# Side-chain changes in a minibinder against a Weissella capsid protein

The surface considered here, on a capsid protein from *Weissella*, comprises a helix, neighbouring strands and adjoining loops. It presents a mixture of aromatic, aliphatic and acidic side chains. All structures and binding outcomes described here come from computation, not from measurement.

Target sequence: MNNDNFLEQLQRSLNNNLELPLQVKRTFLTDEPSIALFPVPGGGVTTEYWDGTKDMDYMWQLMVQVNSAEQAATAMWAIYGYLADDELEVNSSDGSYIFNSMQIQQPTLEGEKNGMIVWSISGTAKLTIENTEE

Starting binder: NDDDDGFSPEQVLEMIIELEEQIIEVVEENPGDLNDPSVKEEIKGLMFQISKAVKKYIKLVRKAKQ

This is the structural model for those sequences.
Amino acid sequence: MNNDNFLEQLQRSLNNNLELPLQVKRTFLTDEPSIALFPVPGGGVTTEYWDGTKDMDYMWQLMVQVNSAEQAATAMWAIYGYLADDELEVNSSDGSYIFNSMQIQQPTLEGEKNGMIVWSISGTAKLTIENTEE
Amino acid sequence: NDDDDGFSPEQVLEMIIELEEQIIEVVEENPGDLNDPSVKEEIKGLMFQISKAVKKYIKLVRKAKQ
Repeated sequence: MNNDNFLEQLQRSLNNNLELPLQVKRTFLTDEPSIALFPVPGGGVTTEYWDGTKDMDYMWQLMVQVNSAEQAATAMWAIYGYLADDELEVNSSDGSYIFNSMQIQQPTLEGEKNGMIVWSISGTAKLTIENTEE
Repeated sequence: NDDDDGFSPEQVLEMIIELEEQIIEVVEENPGDLNDPSVKEEIKGLMFQISKAVKKYIKLVRKAKQ
């Protein structure tokens, strides 16, 4: 099942609901200040039902790479607080999944890269994929 | 008496702000040293504390809305 819609909706949710120093991009880190959001291995179908409906884990990581310690910390805690709320919804725009919940780990300082401070958050979205039309 | 059993949402938010300031201070006091394991460990301890405080804040705000 294609989960590109979920990551796009997560990106949009963060960009639309938070005042971040940089916009979240669905990419990997480069040598420039950025906030990157990307999928990571370890997810997949967790339960398959008789009607073809599937529950799945979608694993993702977000990394903040900026020159300012204040900007880095502020962005990470805004993102963490937004995503840690049990009332969080990251709903699909095209019906390709149902959002159930988000499991999120505390932010981690990864270190420095090219004079920039690098933080990460890892999360797992619990999704349901309905059997389409057939 | 009845007034506590713990911290108010406002008190927890103040603790979060103070912890965030401590994290920023550690980062700013160690330029070029953030890859050092001892610096990372100090920050990890602060991250653990602030993560717990953020989760507590969310629960307190939700409880107050009941």

The binder has 66 residues, so every residue numbered 67 or above belongs to the target. Each step mutates the template, meaning the best design so far, and is compared with it.

## Alanine in place of Ser51

With alanine in place of Ser51, in the binder's second helix, the design ranks about the same. Neither version is placed reliably on the target, so contacts offer no explanation. Serine stays.

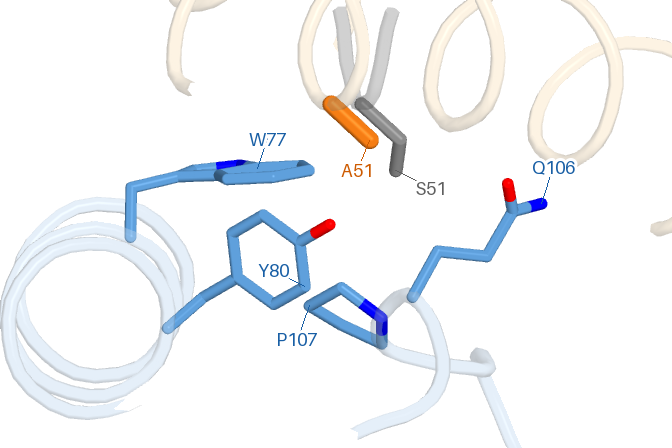
Alanine (orange) in place of Ser51 (gray), with target Trp77, Tyr80, Gln106 and Pro107 (blue). Each close-up shows one of several predicted models, with close polar atoms joined by dashes; some don't hold up in repeat predictions, and the text doesn't count them.

## Serine in place of Met47

Serine in place of Met47, one turn earlier, brings a large predicted gain and enters the template. The binder now adopts a defined position, with Ser47 against the target's Trp77. Methionine's longer side chain may have prevented the helix from approaching this bulky ring.

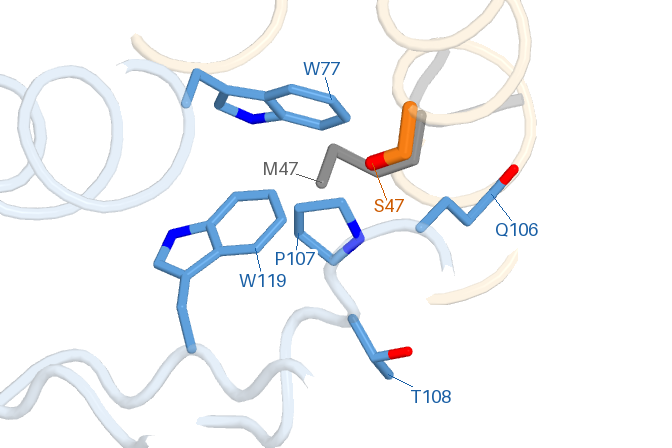
Serine in place of Met47, with target Trp77, Gln106 and Trp119.

## Glutamate in place of Leu34

The modelled interface deteriorates sharply with glutamate in place of Leu34, in the loop between the binder's helices. Leucine rests against Leu109, Gly111, Glu112 and Ile117. Glutamate loses Leu109 and a backbone hydrogen bond to Glu112, while Glu28 and Gly32 also lose contacts. Its charge lies near Glu112, suggesting repulsion as well as poorer nonpolar packing. Leucine is kept.

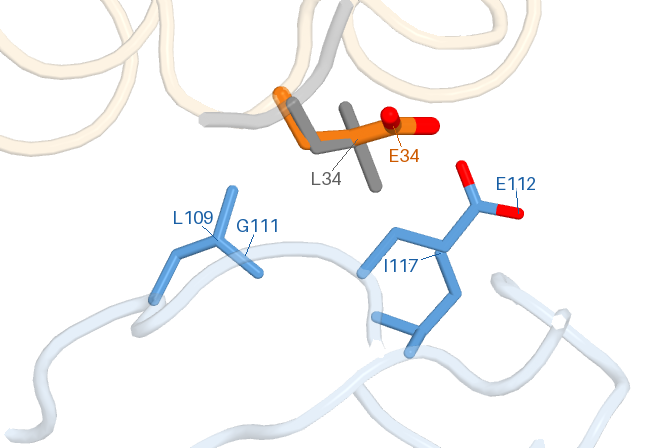
Glutamate in place of Leu34, with target Leu109, Gly111, Glu112 and Ile117.

## Leucine in place of Ile50

Leucine in place of Ile50, in the second helix, ranks higher and is carried forward. Both isomers contact Trp77, and the binder's Glu20 gains a hydrogen bond to Thr74. Removing the branch next to the backbone may favor the helix or ease its fit against the ring.

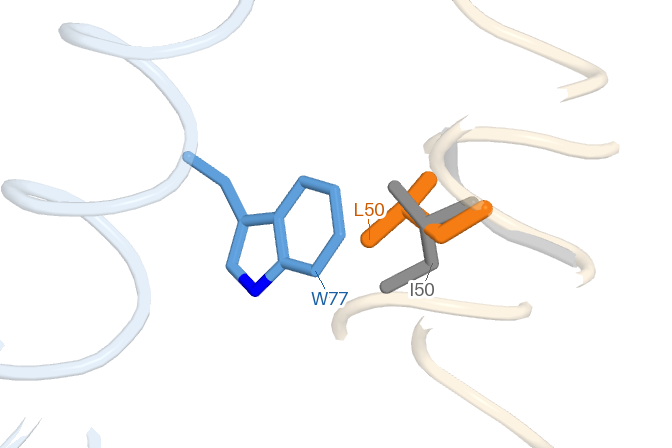
Leucine in place of Ile50, with target Trp77.

## Methionine in place of Leu50

Computed binding holds steady with methionine in place of Leu50, and the template is unchanged. Either residue lies against Trp77, consistent with a site that accepts more than one helix-friendly, nonpolar side chain.

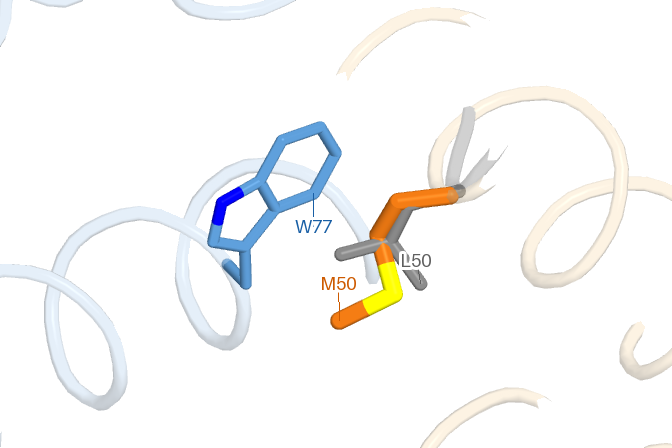
Methionine in place of Leu50, with target Trp77.

## Introducing Asn32, Val43, Tyr48 and Glu50

This step puts asparagine in place of Gly32, valine in place of Ile43, tyrosine in place of Phe48 and glutamate in place of Leu50, and ranks far worse. Loop position 32 loses its backbone hydrogen bond to Glu112. In the second helix, Val43 still meets Leu109 and Trp119, but positions 48 and 50 now only graze Gln106 and Trp77, respectively. A charge beside Trp77 or the loss of glycine's flexibility could be responsible, though neither is isolated. None is retained.

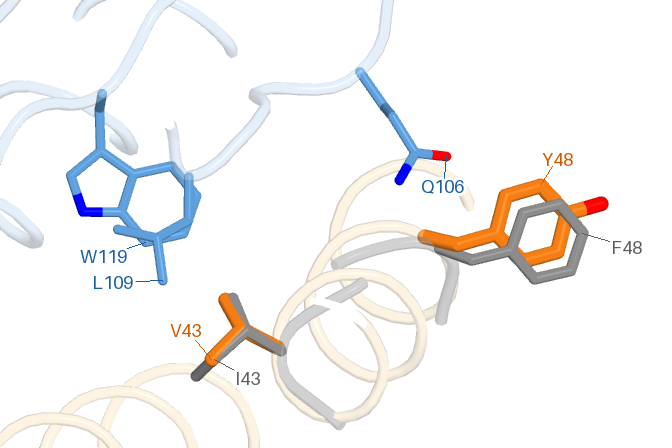
Valine in place of Ile43 and tyrosine in place of Phe48, with target Gln106, Leu109 and Trp119.

## Introducing Tyr48, Ile54, Val58 and Ala62

Tyrosine in place of Phe48, isoleucine in place of Val54, valine in place of Ile58 and alanine in place of Arg62 leave the ranking about level. Along the second helix, Ile54 reaches Trp77 as well as Tyr80, whereas Tyr48 only brushes Gln106, Val58 loses Ala84, and Ala62 gives up the salt bridges to Asp85, Asp86 and Glu87. Gains and losses may cancel, or those bridges may contribute little. The template stands.

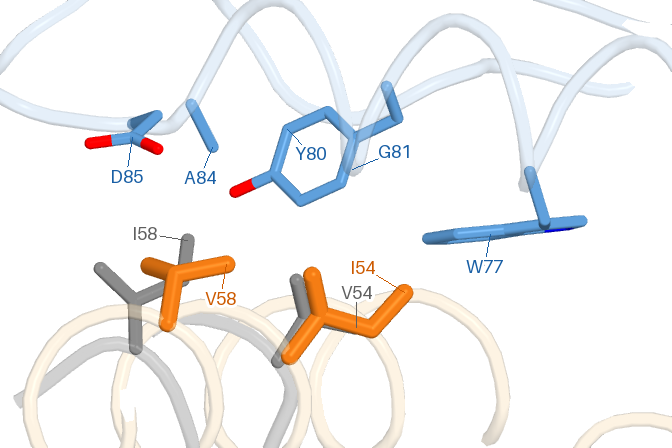
Valine in place of Ile58 and isoleucine in place of Val54, with target Trp77, Tyr80, Ala84 and Asp85.

## Lysine in place of Glu28

Lysine in place of Glu28, in the first helix, gives neither a predicted gain nor a loss and is not adopted. Both side chains touch Ala69, suggesting that charge matters little here. Elsewhere, Arg62 stops packing against Glu87.

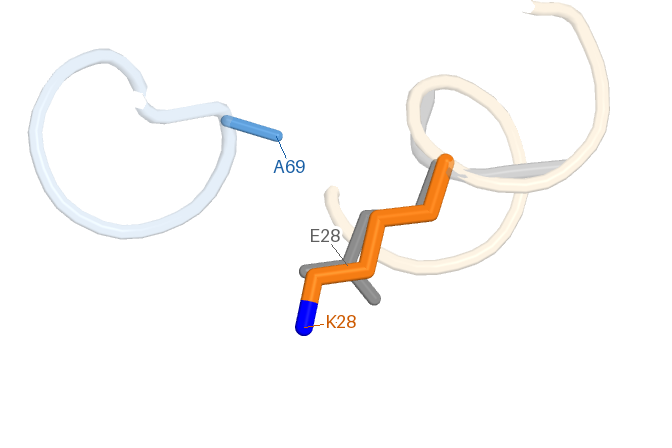
Lysine in place of Glu28, with target Ala69.

## Asparagine in place of Ser51

Computed binding goes down with asparagine in place of Ser51, so serine remains. Asparagine keeps the contacts with Trp77 and Tyr80 and adds hydrogen bonds to Tyr80 and Gln106. In the first helix, however, Glu20 loses Thr74 and Ile23 loses Trp77. The new bonds may come at the price of shifting the binder.

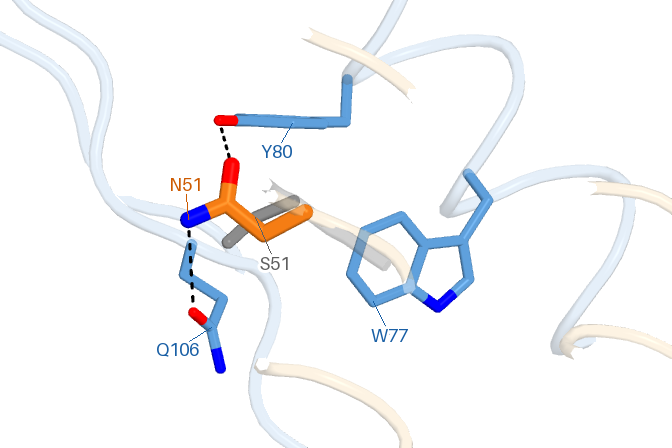
Asparagine in place of Ser51, with target Trp77, Tyr80 and Gln106.

## Introducing Pro28, Thr47, Ile51 and Leu54

Proline in place of Glu28, threonine in place of Ser47, isoleucine in place of Ser51 and leucine in place of Val54 produce a large predicted loss and are discarded. The original residues meet Ala69, Trp77 and Tyr80, whereas the variant has no dependable placement. Proline may disrupt the first helix, and larger side chains may crowd the aromatic rings, but these effects cannot be separated.

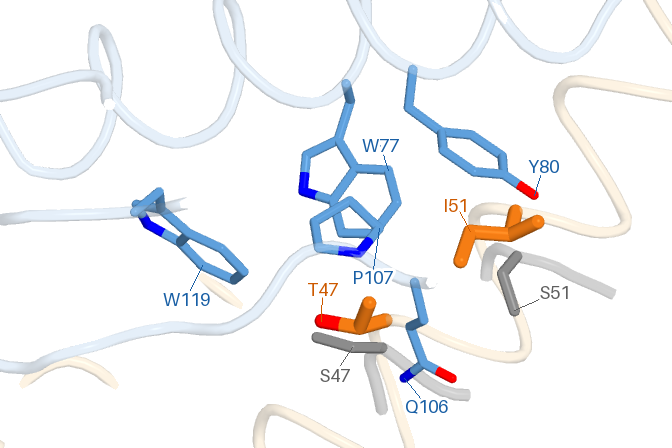
Isoleucine in place of Ser51 and threonine in place of Ser47, with target Trp77, Tyr80 and Trp119.

## Introducing Leu20, Arg31, Ile54 and Lys62

With leucine in place of Glu20, arginine in place of Pro31, isoleucine in place of Val54 and lysine in place of Arg62, the modelled interface improves. All four enter the template. Position 20 trades its hydrogen bond to Thr74 for packing against Ala73 and Trp77. In the loop, where proline hardly reached Glu112, Arg31 bonds to the backbone of Asn67 and lies against Ile117. Ile54 adds Trp77, and Lys62 keeps salt bridges to Asp85 and Asp86. Fuller nonpolar coverage of Trp77 plausibly helps, although no single mutation can be credited.

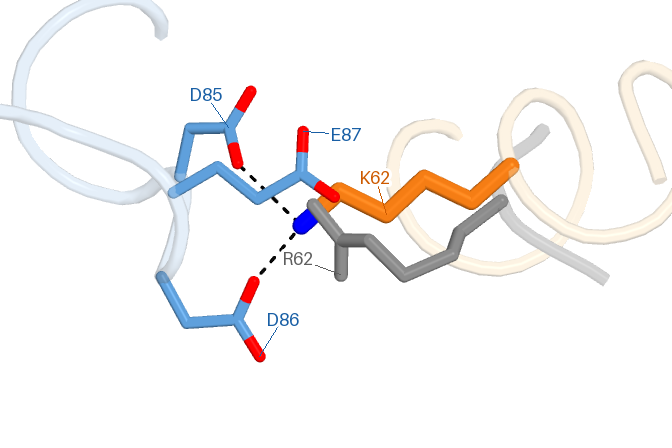
Lysine in place of Arg62, with target Asp85, Asp86 and Glu87.

## Aspartate in place of Ser47

Aspartate in place of Ser47 ranks lower and is dropped. It still touches Trp77, but Ile43 loses Trp119, while Val27 gains that contact and Leu34 gains Leu109. A carboxylate is probably costly to shield from water beside the ring.

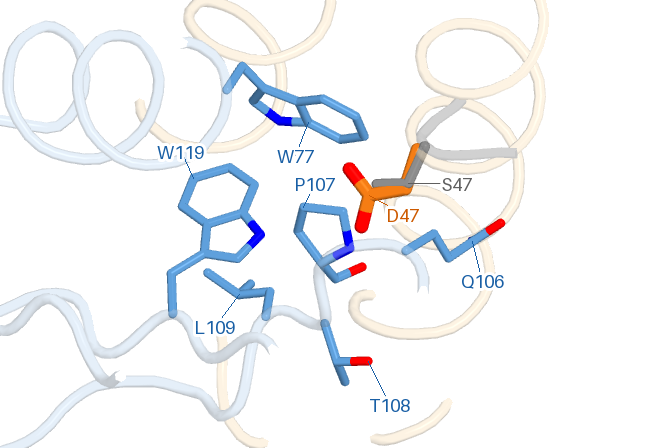
Aspartate in place of Ser47, with target Trp77, Leu109 and Trp119.

## Introducing Tyr34, Glu40, Tyr48 and Leu54

Tyrosine in place of Leu34, glutamate in place of Lys40, tyrosine in place of Phe48 and leucine in place of Ile54 together rank worse, leaving the template unchanged. Lys40, in the second helix, touches Glu110 and bonds to its backbone; glutamate does neither, perhaps through repulsion. Tyr34 adds Leu109 and Ile117, but residues 33 to 35 lose their hydrogen bonds to Glu112, and Ile43 loses Trp119. Positions 48 and 54 keep their partners. The individual effects remain unresolved.

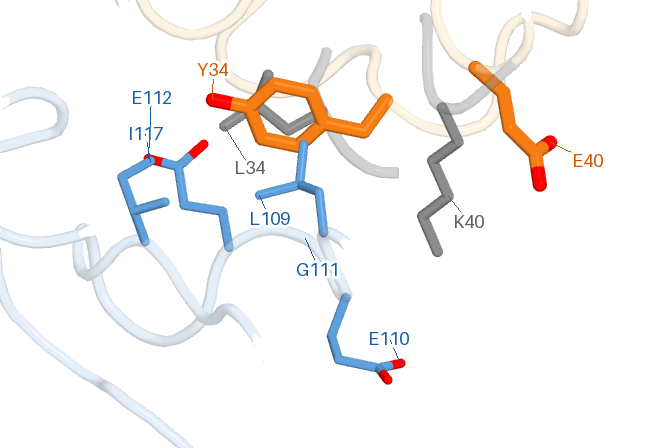
Tyrosine in place of Leu34 and glutamate in place of Lys40, with target Leu109, Glu110, Glu112 and Ile117.

## Serine in place of Asn35

Serine in place of Asn35 leaves computed binding much as it was, and asparagine stays. Loop residues 33 to 35 lose their hydrogen bonds to Glu112, while Arg31 gains a salt bridge to it and Leu34 reaches Leu109. The loop seems to have alternative arrangements of similar value.

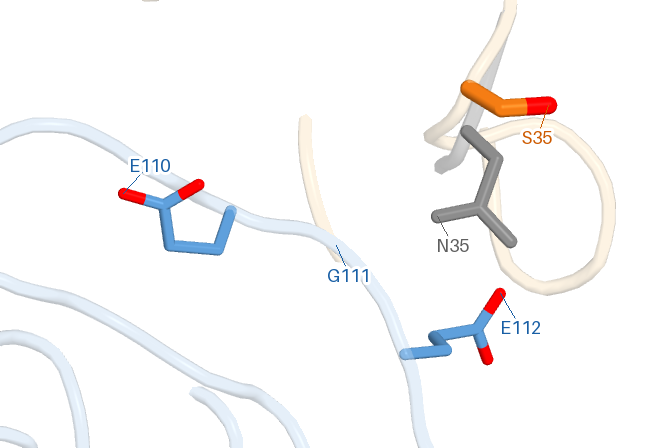
Serine in place of Asn35, with target Glu110, Gly111 and Glu112.

## Methionine in place of Leu50, with Leu20 present

On this template, methionine in place of Leu50 again ranks about equally and is not kept. Position 50 still meets Trp77. Leu20 loses that ring while Lys44 gains a backbone hydrogen bond to Gln106, possibly an even exchange.

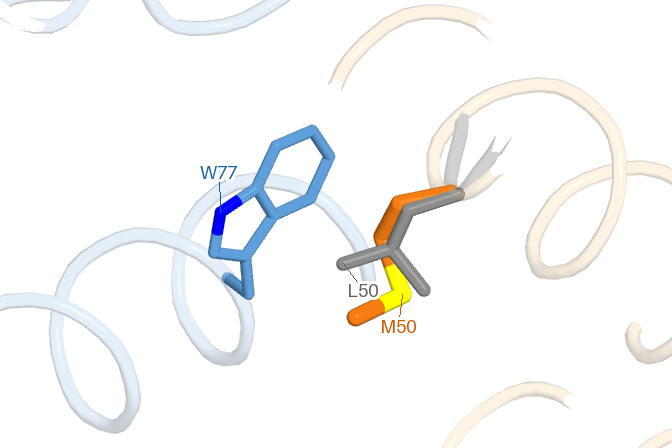
Methionine in place of Leu50, with target Trp77.

## Tyrosine in place of Phe48

Tyrosine in place of Phe48, now on its own, makes no appreciable difference to the ranking. Both rings only skim Gln106, so the added hydroxyl probably has little to engage. Phenylalanine remains.

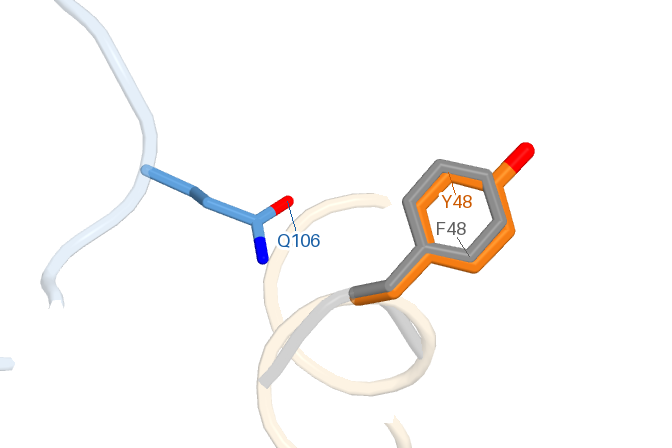
Tyrosine in place of Phe48, with target Gln106.

## Introducing Ser35, Thr48, Ile51 and Asn62

Serine in place of Asn35, threonine in place of Phe48, isoleucine in place of Ser51 and asparagine in place of Lys62 rank level with the template, which is retained. The loop rearranges as it did with Ser35 alone. Thr48 hydrogen-bonds to Gln106, Ile51 adds contact with it, and Asn62 replaces the salt bridges with a hydrogen bond to Asp85. Position 51 can apparently accept bulk here, so size alone is unlikely to explain asparagine's earlier result.

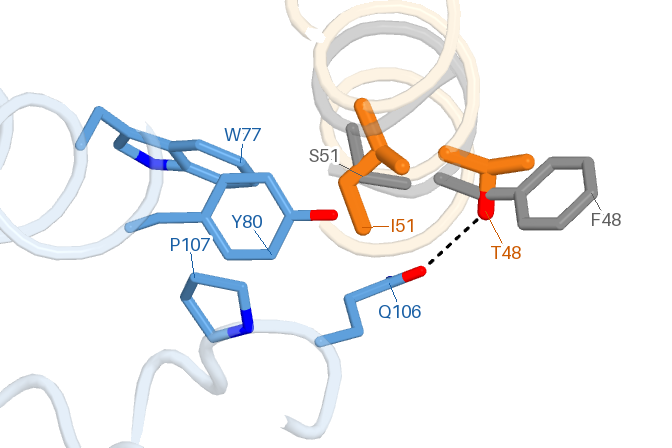
Isoleucine in place of Ser51 and threonine in place of Phe48, with target Trp77, Tyr80 and Gln106.

## Introducing Asp23, Ile27, Thr51 and Arg62

With aspartate in place of Ile23, isoleucine in place of Val27, threonine in place of Ser51 and arginine in place of Lys62, computed binding goes down steeply. The variant cannot be positioned reliably and is set aside. In the template's first helix, Ile23 contacts Trp77 and Trp119, and Val27 contacts Ala69 and Ile117. Placing a charge against the tryptophans is a plausible cause, though untested alone.

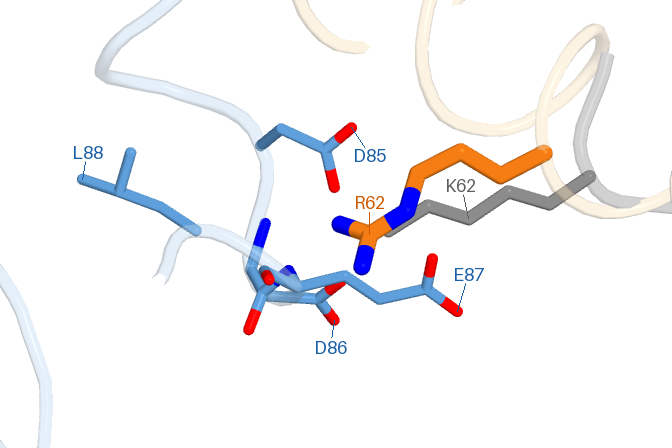
Arginine in place of Lys62, with the variant superimposed on the template's pose, beside target Asp85, Asp86 and Glu87.

## The resulting design and the target's preferences

The best design ranks far higher than the start and carries Leu20, Arg31, Ser47, Leu50, Ile54 and Lys62.

Final binder: NDDDDGFSPEQVLEMIIELLEQIIEVVEENRGDLNDPSVKEEIKGLSFQLSKAIKKYIKLVKKAKQ

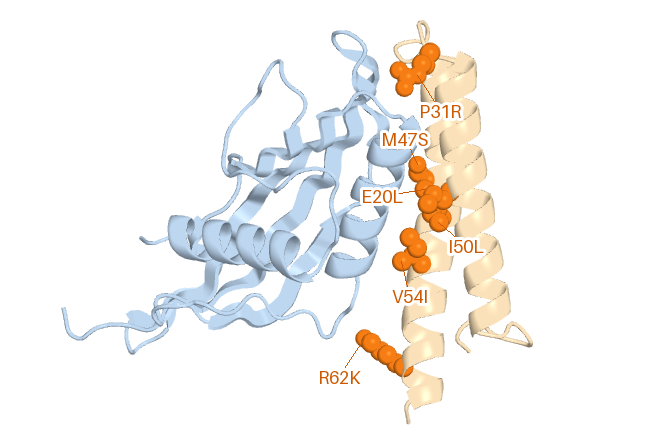
The final complex, with the target pale blue, the binder pale orange and side chains that differ from the start as orange spheres.

The predictions favor a nonpolar enclosure for the target's Trp77, formed by the binder's Leu20, Ile23, Leu50 and Ile54 and extended by Val27 and Ile43 toward Ile117, Leu109 and Trp119. The clearest preferences are for small, uncharged serine at 47 and for leucine or methionine at 50. Beside the target's strands, the favored design keeps Gly32 and Leu34 and presents basic side chains at 31 and 40, although only position 34 is tested alone among these.

Binder positions 28, 35, 48 and 62 appear more tolerant, and extra hydrogen bonds do not guarantee a predicted gain. The predictions disfavor methionine or aspartate at 47, glutamate at 34 and asparagine at 51. Combined mutations argue, less certainly, against proline at 28 and acidic residues at 23, 40 and 50.